# Side-chain changes in a nanobody against a bacterial anti-anti-sigma factor

A tryptophan in a helix near the C-terminus marks the chosen site on this bacterial anti-anti-sigma factor. Around it lie hydrophobic side chains from strands and loops, along with an aspartate and other polar groups. The binder is a nanobody. Every structure and binding outcome described here is predicted, and none is measured.

Target: MGVPLIEHDRYLLVPIQSRLTDTELSELRAALLRWVREQHPRGVMIDVTLLDVLDAYAVRTLSDVGHWARLGGAPTVVVGIRSEVAQAMDRFGLAFEEVATAPNWAEGLRVLAESA

Starting nanobody: QVQLVESGGGLVQPGGSLRLSCVASGFTFSDSIMNWFRQAPGKEREFVAGVIIIFGSTYYADSVKGRFTVSRDDAKNTVYLQMNSLKPEDTGVYYCKRHDYDTPDTLWGQGTQVTVSS

The two are predicted to dock like this:
């Protein structure tokens, strides 16, 4: 799996650099939830700024991460959904249901700090 | 005016080294998350390496770990990609890309050609 998992100040930072296949998304989900279980981070921030599209499987998988990470004690935020991507998601009826969103890293970290 | 300018590409033999530069202007360098991408002819652009400037954290694609190193010179608003043990598979146009810690803006450079060939 090529998505870096970076620890900073006990937050787990996940910069996704390119579109992932369904298999890669499933592997990312497993890796993130394992980290939450084993390391108990203060929160998880998933950065999608570099992605031009978020399809149904990606939105569902990342939402699922947020749901289970929260139950494991780690609030989760998705940051960097650019306006064009958000508009396309809205047209296809896609929304992040079980995970917070924020426009950028600074706001995302603030959301996580407030949730702790 | 916001700009990224890559340089340092060229022709090199397999096993050789190159150092690429990405000079940034028109934004607060410390707020940057900087990434290197490459694109070979006929292929999709792929991630190579990155750095979160404010945190100092670097990260790499599996295909380049141990061979490439990201560094920076904050005084010059510059990120470097040191490429060692180059292989023909590393051939392509290398781009830097920036996005901001405080805003959702992204920016691409124009690219620099790297050719690894006997």
């Amino acid at each position: 799996m090529g998505v870096p998992l970076i620890e900073h100040d006990r937050y787990l930072l996940v910069p996704i650099q390119s579109r992932l296949t369904d298999t890669e998304l499933s592997e990312l989900r497993a890796a993130l939830l394992r980290w939450v279980r084993e390391q108990h981070p203060r929160g998880v921030m998933i950065d999608v700024t570099l992605l031009d599209v978020l399809d149904a499987y990606a939105v569902r998988t990342l939402s699922d991460v947020g749901h289970w990470a929260r139950l494991g004690g780690a609030p989760t935020v998705v940051v960097g959904i650019r306006s064009e991507v958000a508009q396309a998601m809205d047209r296809f009826g896609l929304a992040f249901e079980e995970v917070a969103t924020a426009p950028n890293w600074a706001e995302g970290l603030r959301v996580l700090a407030e949730s702790a | 005016q916001v700009q990224l300018v890559e340089s340092g590409g060229g022709l090199v033999q397999p096993g050789g080294s190159l150092r690429l530069s990405c000079v940034a202007s028109g934004f607060t360098f410390s707020d940057s998350i900087m990434n290197w991408f490459r694109q070979a002819p006929g292929k999709e652009r792929e991630f190579v390496a990155g750095v979160i400037i404010i945190f100092g954290s670097t990260y790499y694609a599996d295909s380049v770990k141990g061979r490439f190193t990201v560094s920076r010179d904050d005084a010059k608003n510059t990120v470097y990609l040191q490429m060692n043990s180059l292989k023909p598979e590393d051939t392509g146009v290398y781009y830097c890309k920036r996005h901001d810690y405080d805003t959702p803006d992204t920016l691409w450079g124009q690219g620099t050609q790297v050719t690894v060939s006997s």

Numbering runs sequentially along each chain and follows no antibody scheme. All changes are in the nanobody, and each trial is made from and compared with the running best, initially the starting design.

At the outset, the nanobody's Ile33 (CDR1), Ile52 and Phe55 (CDR2) and Tyr101 (CDR3) gather around the target's Trp105. Framework residues Phe37 and Phe47 meet the target's Gln17.

Trial 1. Y59K/T103V is expected to be a much weaker binder, and no reliable complex is predicted. Tyr59 in CDR2 originally covers the target's Pro4, Ile6 and Pro15, while Thr103 in CDR3 only grazes the target's Asn104. A flexible, charged lysine is probably a poor substitute for a ring on that nonpolar patch, although the valine is not tested separately.

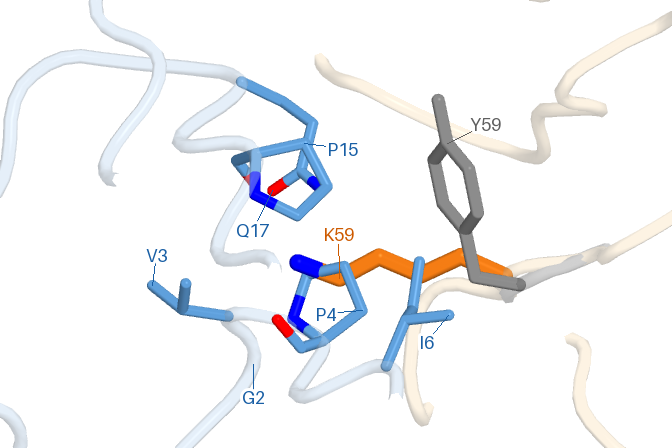
Y59K, overlaid on the earlier pose near target Pro4, Ile6 and Pro15, with the old side chain gray, the new one orange and target residues blue. In every panel, a dashed line is a polar contact in that particular model; the discussion ignores those that don't recur across predictions.

Trial 2. With H99Y/T103S, computed binding goes down sharply and the nanobody cannot be placed with confidence. His99 in CDR3 hydrogen-bonds to the target's Asp47 and rests against its Thr49 and Leu50. The longer tyrosine may be unable to make that bond in the space available. Serine only removes a methyl group at the edge of the interface.

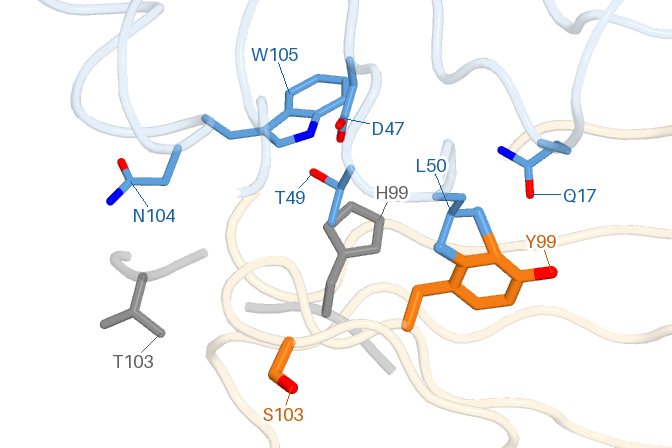
H99Y/T103S with target Asp47, Thr49, Leu50 and Asn104.

Trial 3. S57W/T103Q brings a large fall in computed binding. Ser57 in CDR2 lies just within reach of the target's Ile6, and Thr103 is similarly marginal at Asn104. Tryptophan might crowd the strand carrying Ile6, but the variant has no dependable pose in which to check this.

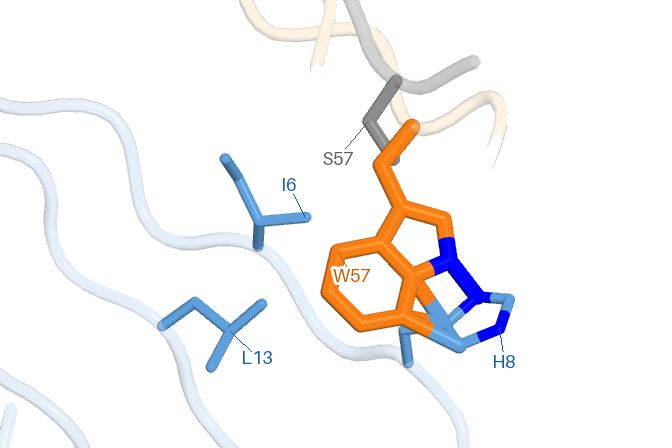
S57W beside target Ile6, His8 and Leu13.

Trial 4. H99Q/D102N is expected to be a much stronger binder and becomes the running best. Gln99 keeps the hydrogen bond to the target's Asp47 and adds one to Thr49, giving up the histidine's contact with Leu50. A flexible amide that both donates and accepts hydrogen bonds plausibly suits these polar neighbors. Asn102, also in CDR3, retains the backbone hydrogen bond to the target's Asn104 while shedding a negative charge. Elsewhere, the nanobody's Tyr59 loses touch with Pro15. Either change, or both, could account for the gain.

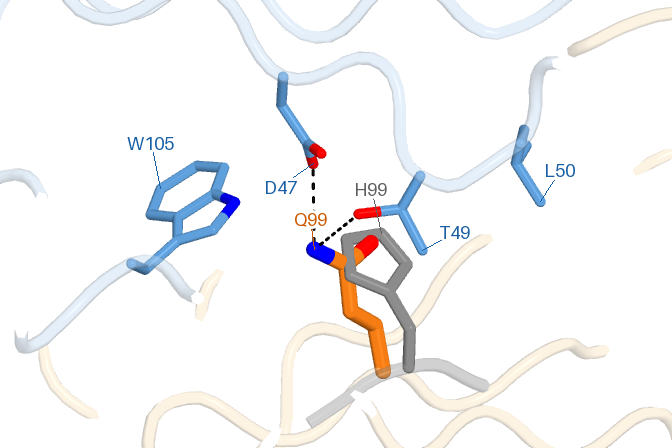
H99Q among target Asp47, Thr49 and Leu50.

Trial 5. Computed binding goes down steeply for I52T/F55Y, which yields no trustworthy pose. In the running best, Ile52 leans on the target's Trp105, and Phe55 sits against its His8, Leu13 and Leu109. Each change brings a hydroxyl into largely nonpolar surroundings, where it may lose water without finding a partner.

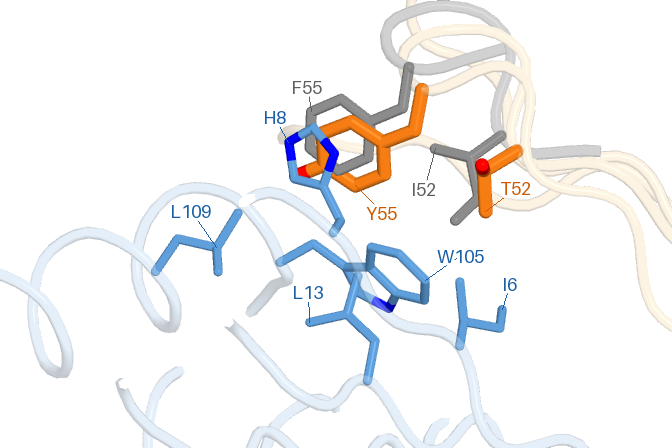
I52T/F55Y with target His8, Leu13, Trp105 and Leu109.

Trial 6. I52D/S57N is expected to bind far more weakly, with its placement left uncertain. Aspartate puts a charge where Ile52 meets the target's Trp105, and asparagine replaces a serine that only brushes Ile6 and His8. Both substitutes tried at position 52 are smaller and more polar than isoleucine, which suggests that lost hydrophobic contact contributes.

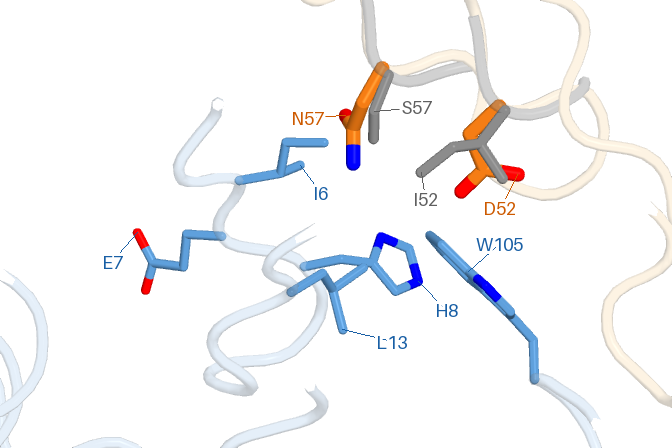
I52D/S57N, overlaid on the earlier pose near target Ile6, His8 and Trp105.

Trial 7. For Y59P/Y101W, computed binding is much lower and no convincing complex forms. Proline removes the ring that lies on the target's Pro4 and Ile6, and it may distort the nanobody's backbone. Tyr101 fits against the target's Trp105, Ala106 and Leu109, with a backbone-to-backbone hydrogen bond to Ala106. A larger ring could disturb that fit.

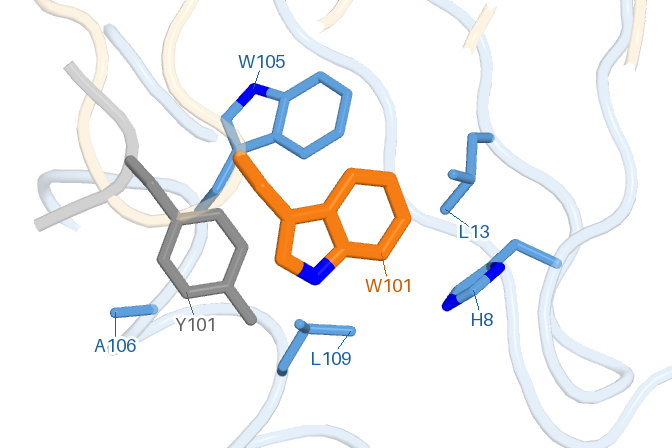
Y101W against target Trp105, Ala106 and Leu109.

Trial 8. Y59Q/Y101T is also expected to be a far weaker binder, without a well-defined pose. Both tyrosines give way to smaller polar residues. Threonine could in principle keep the backbone bond to the target's Ala106, so the likelier cost is lost ring surface, over Pro4 and Ile6 on one side and the Trp105 helix on the other.

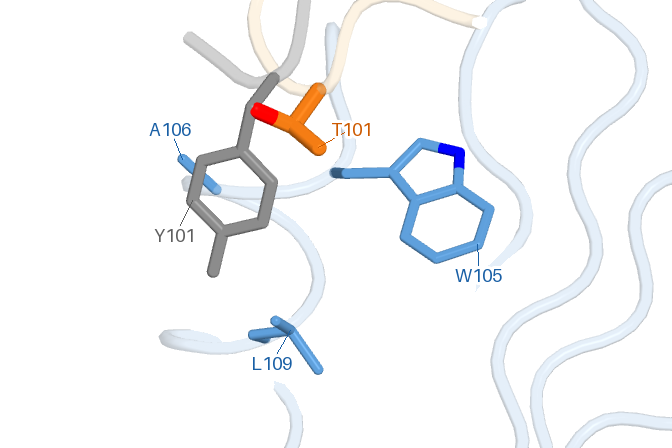
Y101T near target Trp105, Ala106 and Leu109.

Trial 9. T103Q/T106Q leaves computed binding essentially unchanged, and the running best stays. Gln103 skims the target's Asn104 just as threonine does. Gln106 in CDR3 turns a glancing contact with the target's Thr49 into a fuller one, to no evident benefit. This tolerance of Gln103 hints that Trp57 is the costlier change in trial 3.

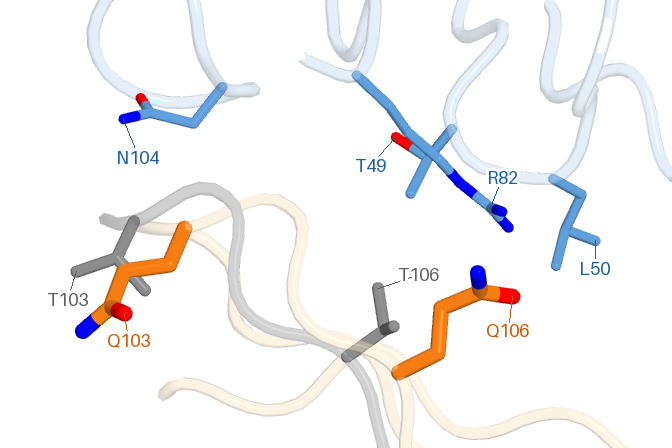
T103Q/T106Q with target Thr49, Leu50, Arg82 and Asn104.

Trial 10. A large drop in computed binding follows F55Y/S57I, and the predicted pose is unreliable. As in trial 5, a hydroxyl is added to the ring that meets the target's His8, Leu13 and Leu109. Isoleucine might seem a natural neighbor for the target's Ile6, but any benefit over Ser57 is not enough to rescue this pair.

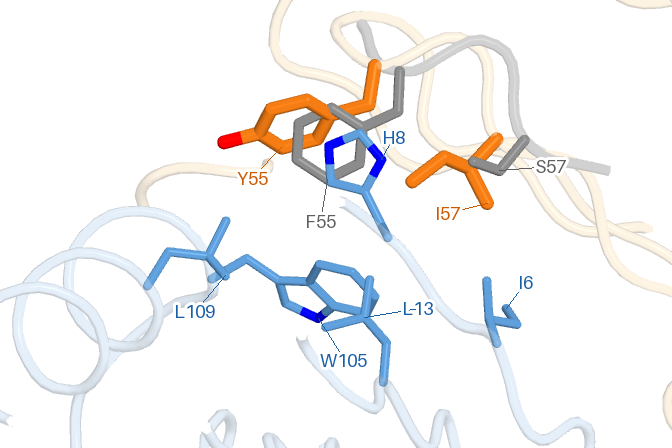
F55Y/S57I near target Ile6, His8, Leu13 and Leu109.

Trial 11. I33W/T103S is expected to be a much weaker binder, and its position on the target is unresolved. Ile33 already reaches the target's Trp105, so a second indole may simply not fit there. The serine replaces a threonine that has only a faint contact with Asn104.

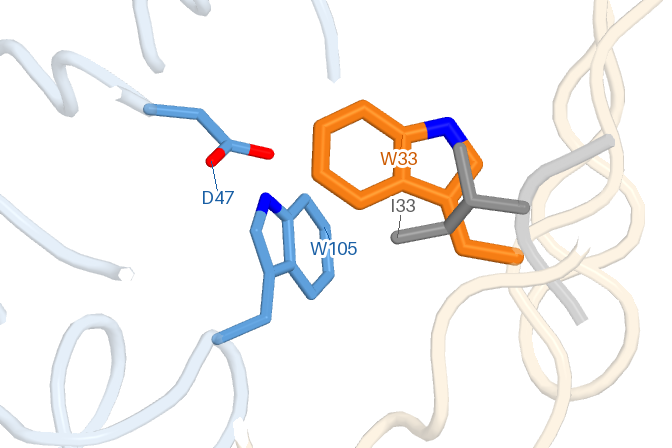
I33W beside target Asp47 and Trp105.

Trial 12. Computed binding goes up with S57E/T103S, which becomes the running best. Whereas Ser57 only grazes the target's Ile6 and His8, Glu57 lies properly against Ile6. Its methylene groups presumably supply the contact while the carboxylate stays in water. Ser103 remains marginal at Asn104, so the visible difference is at position 57, though neither change is isolated. The presence of Ser103 here also points to Tyr99 and Trp33 as the likelier liabilities in trials 2 and 11.

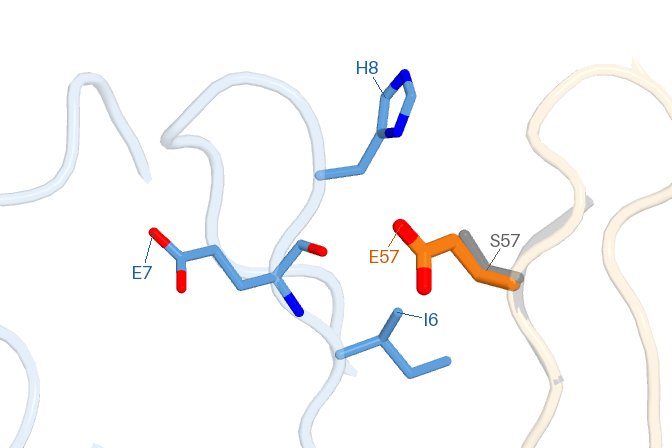
S57E alongside target Ile6, Glu7 and His8.

Trial 13. F55L/E57K is expected to be a weaker binder. Leu55 keeps the contact with the target's His8 but no longer reaches Leu13 or Leu109. Lys57 touches Ile6 and His8 and hydrogen-bonds to the backbone of the target's Glu7, while the nanobody's Ile52 slips off Ile6. The new bond apparently cannot offset the lost hydrophobic contacts, though the charge reversal may also matter.

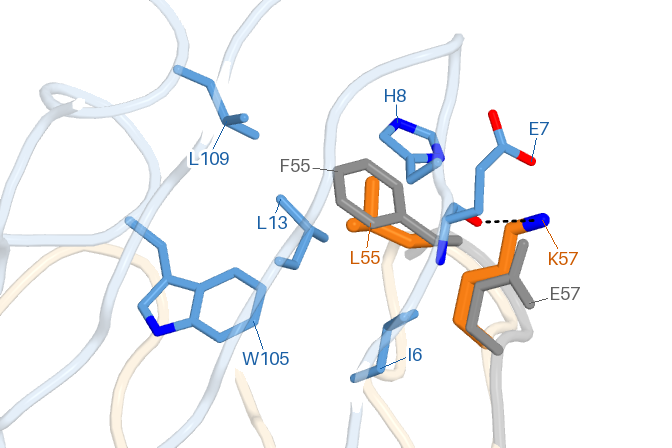
F55L/E57K with target Ile6, Glu7, His8, Leu13 and Leu109.

Trial 14. With I33M/Y59V, computed binding goes down by a wide margin. The pose shifts, and Met33 meets the target's Pro15 instead of Trp105, while Val59 still touches Pro4 and Ile6. The nanobody's Phe55 gains contact with Trp105, but Phe47 leaves Pro4, Ile52 leaves Ile6, and Gln99 loses its hydrogen bond to Thr49. The original pair may help seat the whole nanobody.

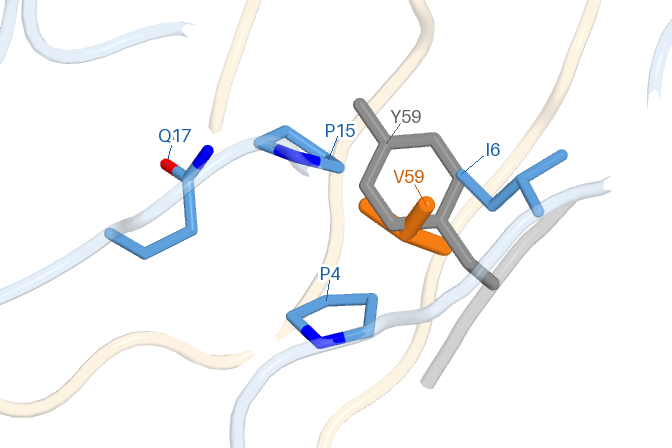
Y59V near target Pro4, Ile6 and Pro15.

Trial 15. F55Y/Q99H is expected to be a far weaker binder. Tyr55 keeps the target's His8 and Leu13 but trades Leu109 for Trp105, and the nanobody's Ile52 loses Ile6. Restoring His99 recovers the contact with Leu50 and forfeits the hydrogen bond to Thr49. The result agrees with trials 4, 5 and 10 in favoring Phe55 and Gln99, without separating their effects.

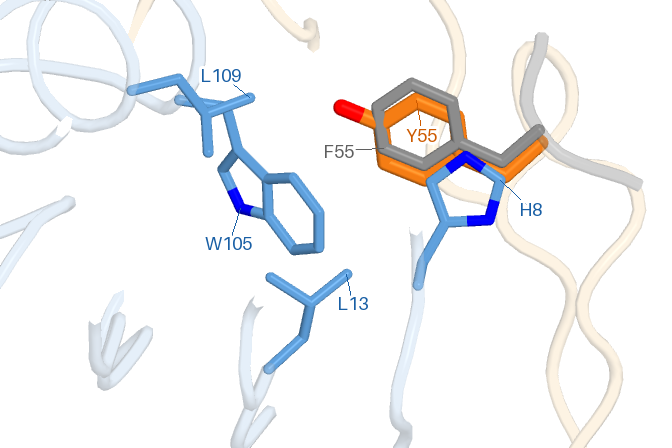
F55Y among target His8, Leu13, Trp105 and Leu109.

Trial 16. N35Y/S103Y lowers computed binding greatly. Asn35, at the end of CDR1, only just reaches the target's Gln17, whereas Tyr35 presses against Gln17 and Leu50. Tyr103 stays peripheral at Asn104, and the nanobody's Ile52 again parts from Ile6. The added bulk may prop the surfaces apart, so a locally fuller contact need not improve the whole interface.

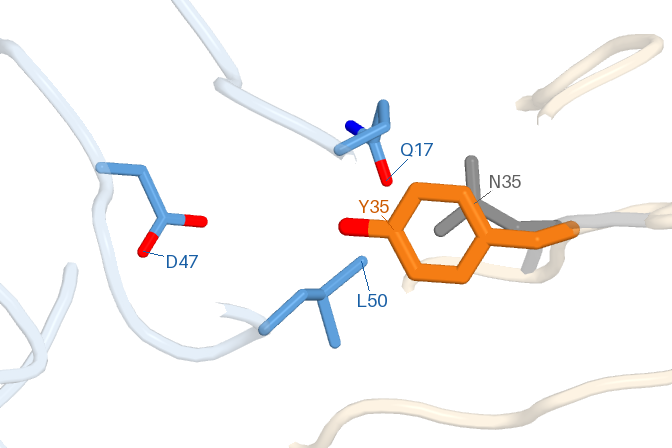
N35Y beside target Gln17, Asp47 and Leu50.

Trial 17. Much weaker binding is predicted for E57M/Y101W. Met57 still lies on the target's Ile6, and Trp101 preserves the tyrosine's contacts with Trp105, Ala106 and Leu109, including the backbone hydrogen bonds to Trp105 and Ala106. Only the contact between the nanobody's Ile52 and Ile6 disappears, so the contacts do not explain a loss this large.

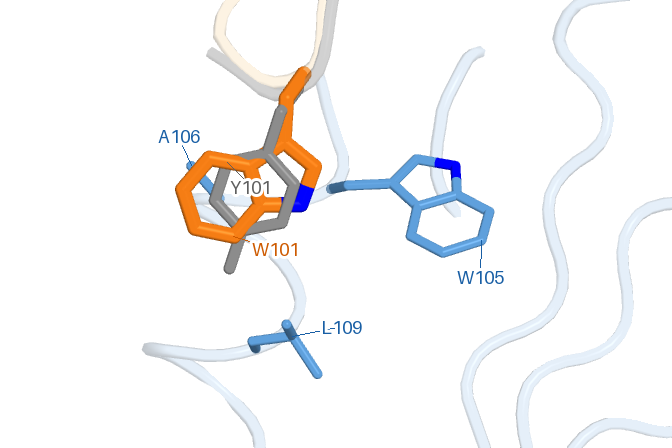
Y101W with target Trp105, Ala106 and Leu109.

Trial 18. Computed binding goes down heavily for I33W/E57H, and no credible pose emerges. Tryptophan again replaces the isoleucine next to the target's Trp105, while histidine replaces the glutamate on Ile6. The resemblance to trial 11 supports crowding at position 33, although histidine may contribute.

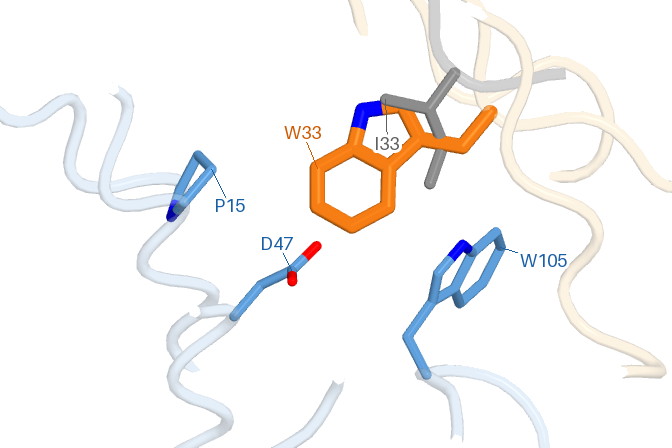
I33W near target Pro15, Asp47 and Trp105.

The best design overall comes from trial 12 and carries S57E/H99Q/D102N/T103S. It is expected to be a much stronger binder than the starting nanobody, and its interface is predicted with confidence.

Final nanobody: QVQLVESGGGLVQPGGSLRLSCVASGFTFSDSIMNWFRQAPGKEREFVAGVIIIFGETYYADSVKGRFTVSRDDAKNTVYLQMNSLKPEDTGVYYCKRQDYNSPDTLWGQGTQVTVSS

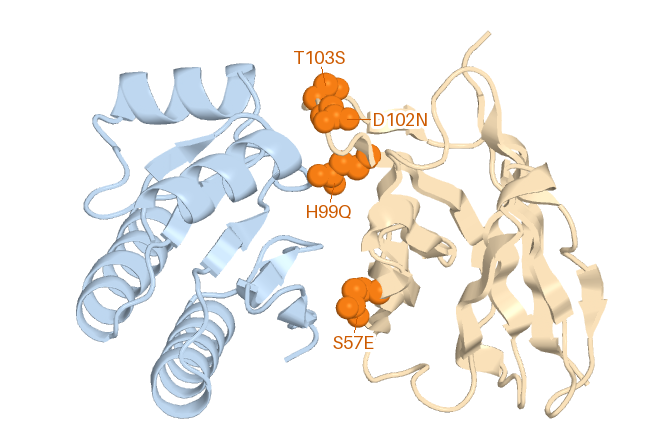
The final complex, with the target pale blue, the nanobody pale orange and the side chains that differ from the start shown as orange spheres.

The predictions favor a closely fitted hydrophobic surface on the nanobody. Ile33 and Ile52 flank the target's Trp105, Phe55 spans His8, Leu13 and Leu109, and Tyr59 covers Pro4 and Ile6. Tyr101 lies along the Trp105 helix and bonds to its backbone. Phe37, Phe47 and Lys97, which are never varied, complete the contact around the target's Pro4, Gln17 and Leu50.

Among polar positions, the predictions favor Gln99, which bonds to the target's Asp47 and Thr49, together with a neutral Asn102 at Asn104. Glu57 is preferred beside Ile6, in combination with Ser103, while positions 103 and 106 appear to tolerate other polar residues.

Because all changes are paired, individual preferences remain inferences. With that limit, the predictions argue against large rings at positions 33, 35, 57 and 99, polar residues at 52, an added hydroxyl or a shorter side chain at 55, and replacing either Tyr59 or Tyr101.